A tyrosine on one helix of the target, a bacterial putative restriction endonuclease domain-containing protein, offers a binder two things at once: an aromatic ring to lean against and a hydroxyl group for hydrogen bonding. The 63-residue minibinder considered here uses both. None of its variants has been made or tested, so every structure and binding effect is a prediction.

Target sequence: MKPAGDRKGKYTYKDYLTWTGDGRWQLIDGIAYDMSPSASLEHQRVLRKMLVRLDLFLTGKNCVVFSAPFDVRLPEGDEEDEDVRTVVQPDILVVCDRSKLDKKGCRGAPDLIIEIVSHSSASMDYIKKLNLYERHGVKEYWIANPENRTVMVYRLNSEGEYGVPEICPDRGEIRSAVLEGFSVNLGEIFD

Starting binder: GKDLDPELFQETFDTFAKFWRIALKAGPDFEAEFRLYIRIVKSDFGISDRSFNALKRMLDKVR

The tyrosine is Tyr126, and the binder's second helix meets it with Val41 and a hydrogen bond from Asp44. On the binder's first helix, Phe19 sits among hydrophobic target residues, while Glu11 and Lys18 form salt bridges. Each candidate makes one replacement in the baseline, the best binder so far, and is compared with it.

What happens on changing threonine 12 to valine, in the binder's first helix? The predicted effect is neutral, and the baseline stays. Both side chains rest against the target's Ile127, although binder Leu8 loses contact with target Ser123. Valine has nearly the shape of threonine, which suggests that the hydroxyl matters little here.

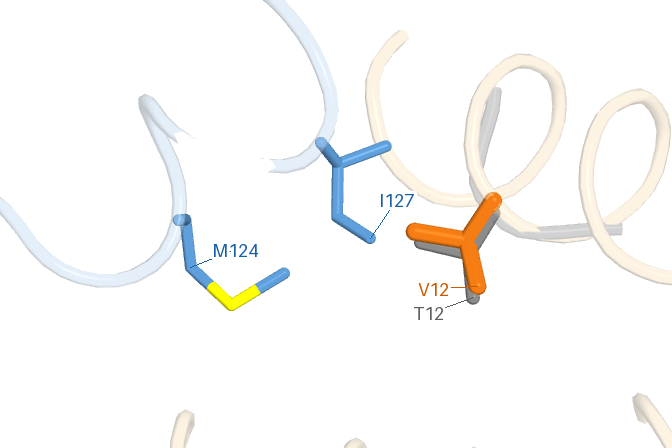
Threonine 12 to valine, with the old side chain in gray, the new one in orange, and target Met124 and Ile127 in blue. Only one of the repeated predictions is pictured each time, with dashes for its possible hydrogen bonds; the text counts only contacts that most of the models share.

How does a charge reversal in the second helix, glutamate 33 to arginine, turn out? Its predicted effect is strongly positive, and this candidate becomes the baseline. Glutamate only grazes the target's Ile167, whereas arginine lies against Val164. Binder Phe34 also gains contact with Val164, and binder Phe45 with target Tyr126. A positive charge may suit the neighborhood of the target's Glu166 better than a negative one, though no salt bridge appears.

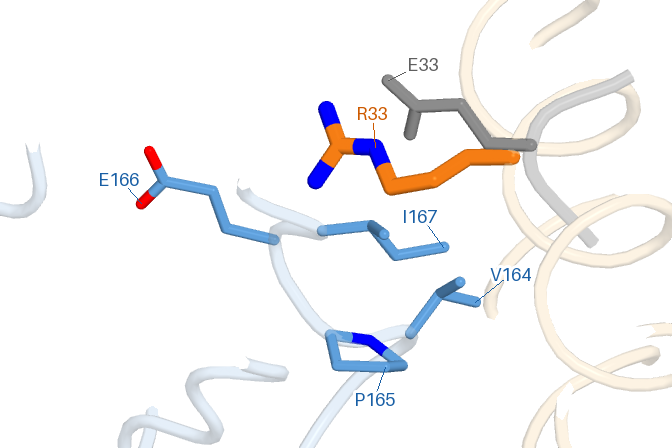
Glutamate 33 to arginine, beside target Val164, Pro165, Glu166 and Ile167.

What comes of changing phenylalanine 16 to tryptophan, in the first helix? The predicted effect is positive, so Trp16 joins Arg33 in the baseline. Phenylalanine has no consistent contact with the target, and the larger ring just reaches its Ile127. So light a touch hardly explains the gain; the extra bulk may also help support the binder's helices.

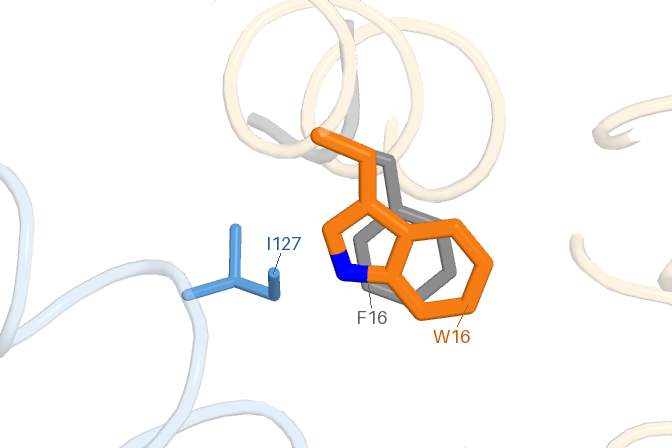
Phenylalanine 16 to tryptophan, with target Ile127.

Does it matter if the second helix goes from phenylalanine 34 to histidine? It does: the predicted effect is strongly negative, and Phe34 stays. Phenylalanine sits against the target's Val164, but histidine only brushes it, and binder Phe19 loses that contact too. A smaller, more polar ring is probably a poor cover for valine's methyl groups.

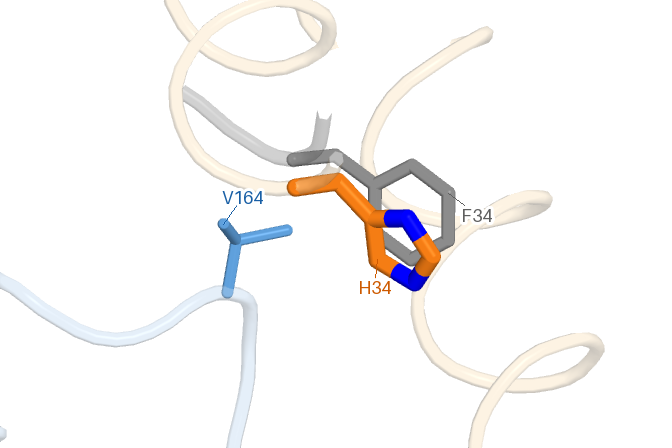
Phenylalanine 34 to histidine, next to target Val164.

What about arginine 33 to leucine, which trades charge for a hydrophobic branch? This has a large negative predicted effect and is not kept. Leucine preserves the contact with target Val164 and adds one with Ile167, so the contacts alone do not explain the loss. Arginine's charge or reach may be worth more than the added hydrophobic surface.

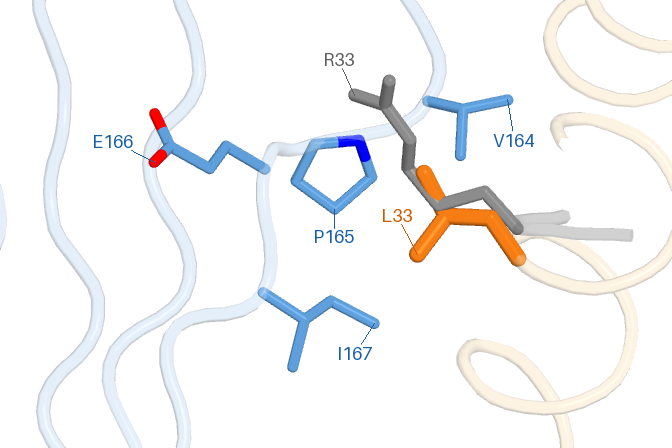
Arginine 33 to leucine, facing target Val164 through Ile167.

And if the side chain is removed, by changing arginine 33 to glycine? Again the predicted effect is strongly negative, leaving the baseline as it is. Glycine scarcely reaches target Val164. Elsewhere, binder Val41 gains target Met152 while binder Phe45 loses target Ala122. Besides giving up arginine's length and charge, glycine may loosen the helix through its flexibility.

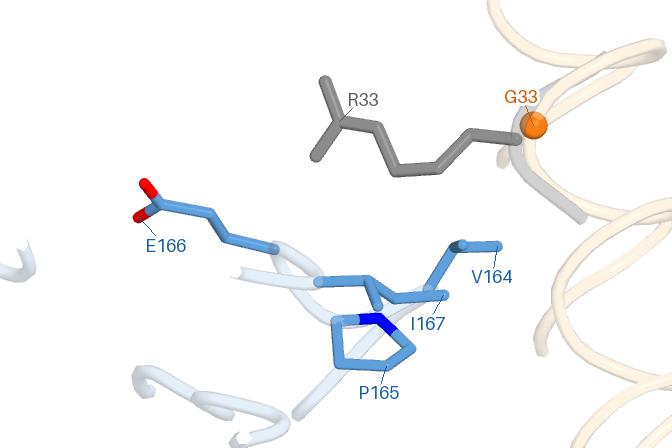
Arginine 33 to glycine, shown with target Val164 through Ile167.

What does serine 43 to arginine do, farther along the second helix? The prediction hardly moves, and serine remains. A faint contact with the target's His119 gives way to a fuller one with its loop residue Asn148, and binder Tyr37 gains a hydrogen bond to target Tyr154. The cost of ordering a long side chain may offset these additions.

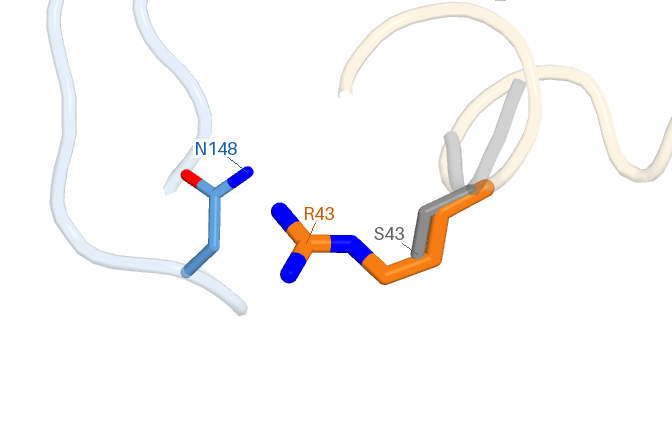
Serine 43 to arginine, near target Asn148.

How does the binder respond to changing tryptophan 16 to valine? With a strongly negative predicted effect, so Trp16 is retained. The light touch on target Ile127 disappears, and the second helix loses contacts too: Phe34 with target Val164, and Val41 with target Tyr126. Tryptophan, phenylalanine and valine rank in order of size, suggesting that bulk here holds other interface residues in position.

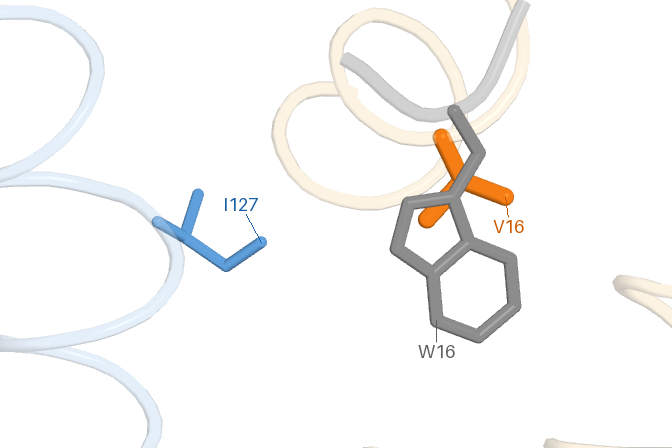
Tryptophan 16 to valine, alongside target Ile127.

What follows from tyrosine 37 to arginine, in the middle of the second helix? The predicted effect is strongly negative, and the baseline stands. Tyrosine lies against the target's Met152 and Pro165. With arginine, the modelled arrangement is too uncertain for contacts to be assigned, so a mismatch between its charge and this hydrophobic patch is only a plausible guess.

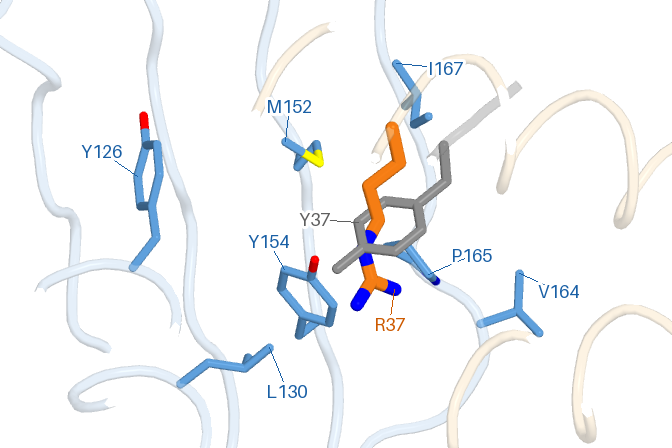
Tyrosine 37 to arginine, among target residues including Met152, Tyr154 and Pro165.

Is the answer any different for tyrosine 37 to methionine? Yes, here the predicted effect is neutral, though tyrosine stays in the baseline. Methionine covers the same target residues, Met152 and Pro165, while binder Phe19 slips away from target Val164. A flexible hydrophobic chain can apparently stand in for the ring.

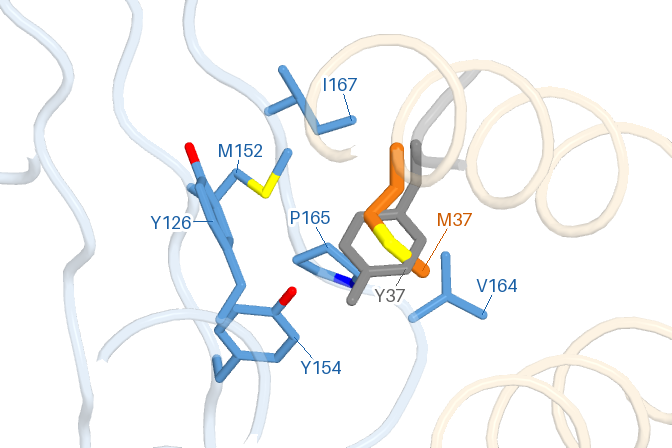
Tyrosine 37 to methionine, with target residues including Met152, Val164 and Pro165.

What does a similar exchange, phenylalanine 45 to methionine, bring in the same helix? A positive predicted effect, and Met45 is carried forward. Methionine keeps the ring's contacts with target Ala122, Ser123 and Ile127. It also meets Tyr126, which phenylalanine reaches in only some of the modelled structures. An unbranched, flexible chain may follow the surface of this target helix more closely than a rigid ring.

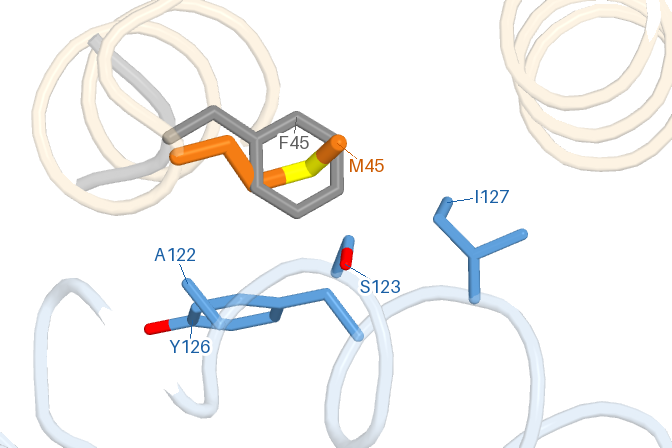
Phenylalanine 45 to methionine, against target Ala122, Ser123, Tyr126 and Ile127.

Back in the first helix, what is the result of phenylalanine 19 to leucine? Predicted binding is about the same, and Phe19 stays. The ring contacts target Leu130, Tyr154, Tyr162, Gly163 and Val164, of which leucine keeps only Gly163. Binder Leu8 also loses a contact with target Ile127. Neighbors may compensate, since binder Ile22 settles onto Gly163 and binder Tyr37 forms a hydrogen bond with Tyr154.

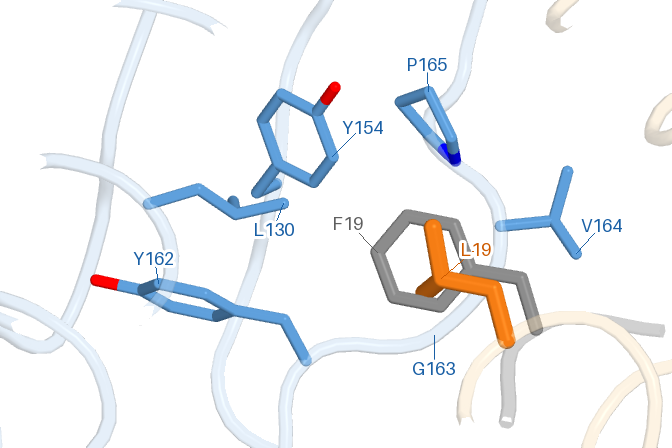
Phenylalanine 19 to leucine, amid target Leu130, Tyr154 and Tyr162 through Pro165.

With Met45 now present, how does tyrosine 37 to arginine fare? The predicted effect is once more strongly negative, and tyrosine is kept. In this baseline the ring rests on target Met152, Tyr154 and Pro165. Arginine still meets Met152 and Pro165, and hydrogen-bonds to Tyr154. However, binder Phe19 and Arg33 both lose target Val164, which binder Phe30 now touches. The hydrogen bond probably cannot repay the cost of placing a charge in hydrophobic surroundings.

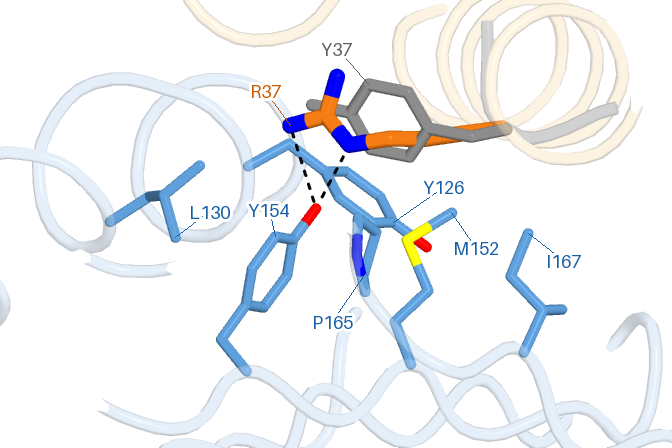
Tyrosine 37 to arginine, surrounded by target residues including Tyr126, Met152, Tyr154 and Pro165.

Does glutamate 7 to threonine, early in the first helix, make a difference? Essentially none is predicted, so the baseline is unchanged. Glutamate only skims the target's Lys128, and threonine makes no lasting target contact. That lysine already has a salt bridge with binder Glu11, which may make a second acid dispensable.

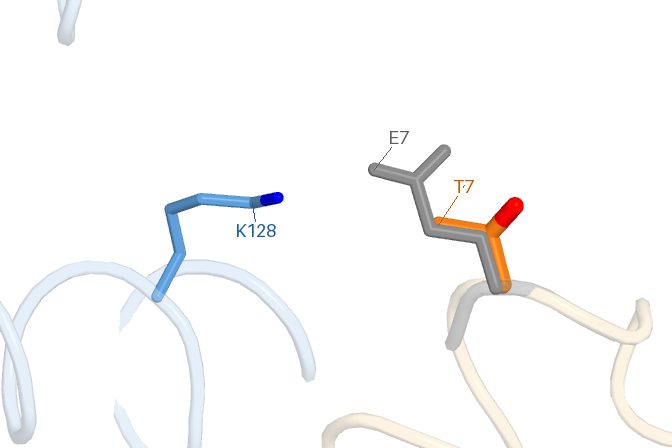
Glutamate 7 to threonine, near target Lys128.

What if the same helix takes a larger side chain, through isoleucine 22 to tyrosine? The predicted effect is neutral, and isoleucine remains. Slight contacts with target Tyr162 and Gly163 give way to firmer ones with Gly163 and Val164. Meanwhile, binder Asp44 comes close to target Glu147, and repulsion between the two acids may cancel any benefit.

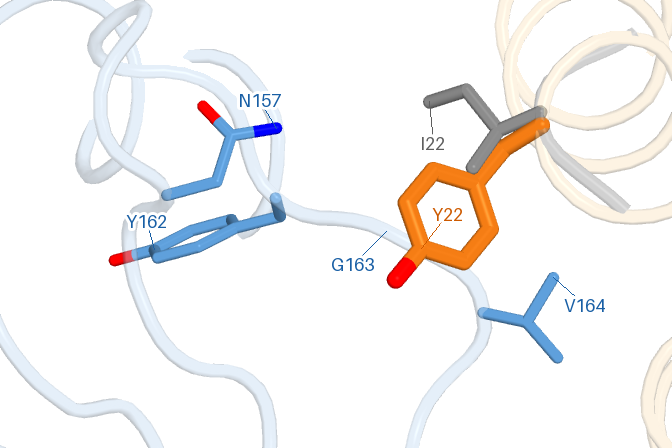
Isoleucine 22 to tyrosine, beside target Asn157, Tyr162, Gly163 and Val164.

Where does arginine 33 to valine rank? Below the baseline: the predicted effect is negative, and Arg33 stays. Like leucine, valine touches target Ile167 as well as Val164. Binder Ile22 gains target Gly163, but binder Phe19 loses target Val164. Hydrophobic contact again seems an inadequate substitute for a long, positive side chain, though the contacts do not explain why valine costs less than leucine.

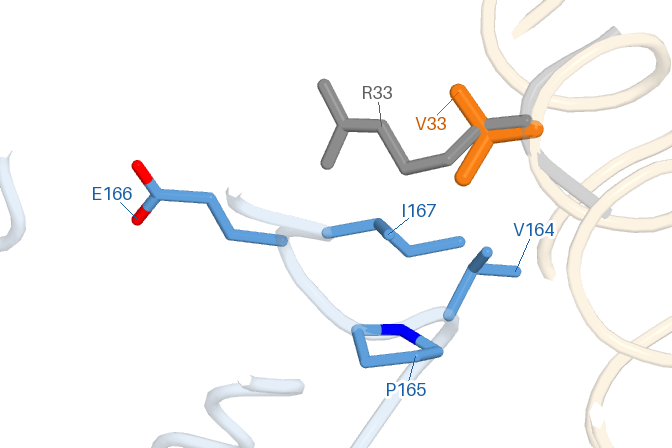
Arginine 33 to valine, opposite target Val164 through Ile167.

The best design overall combines glutamate 33 to arginine, phenylalanine 16 to tryptophan and phenylalanine 45 to methionine. Relative to the start, their predicted effect is strongly positive, and the interface is modelled with confidence.

Final binder: GKDLDPELFQETFDTWAKFWRIALKAGPDFEARFRLYIRIVKSDMGISDRSFNALKRMLDKVR

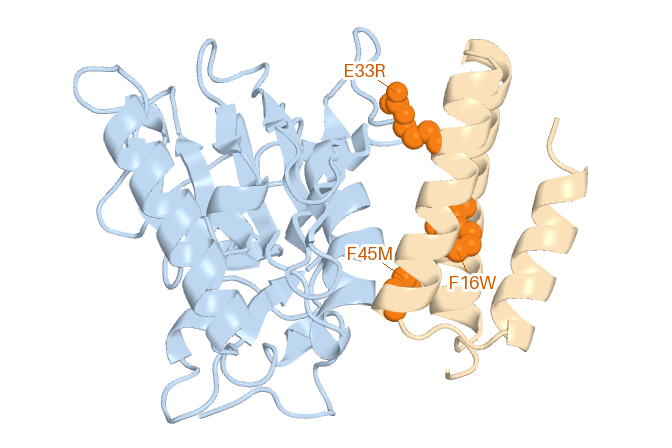
The whole final complex, with the target in pale blue, the binder in pale orange, and the side chains that differ from the start as orange spheres.

Against this target, the predictions favor a binder that covers two largely hydrophobic surfaces. One is the target helix bearing Tyr126 and Ile127, met by binder Leu8, Thr12, Val41 and Met45, with methionine preferred to phenylalanine at 45. The other spans target Met152, Tyr154, Val164, Pro165 and Ile167, met by binder Phe19, Arg33, Phe34, Leu36, Tyr37 and Ile40. Polar links, none of them varied here, complete the modelled interface: binder Glu11, Thr15 and Lys18 pair with target Lys128, Asn131 and Glu134 respectively, and binder Asp44 with target Tyr126 and Asn145.

On the binder, the predictions favor arginine at 33, a bulky aromatic at 16, a hydrophobic ring at 34, and tyrosine or methionine at 37, while tolerating the replacements tried at 7, 12, 19, 22 and 43. They argue against glutamate, glycine, leucine or valine at 33, valine at 16, histidine at 34 and arginine at 37, even where such a replacement adds a contact.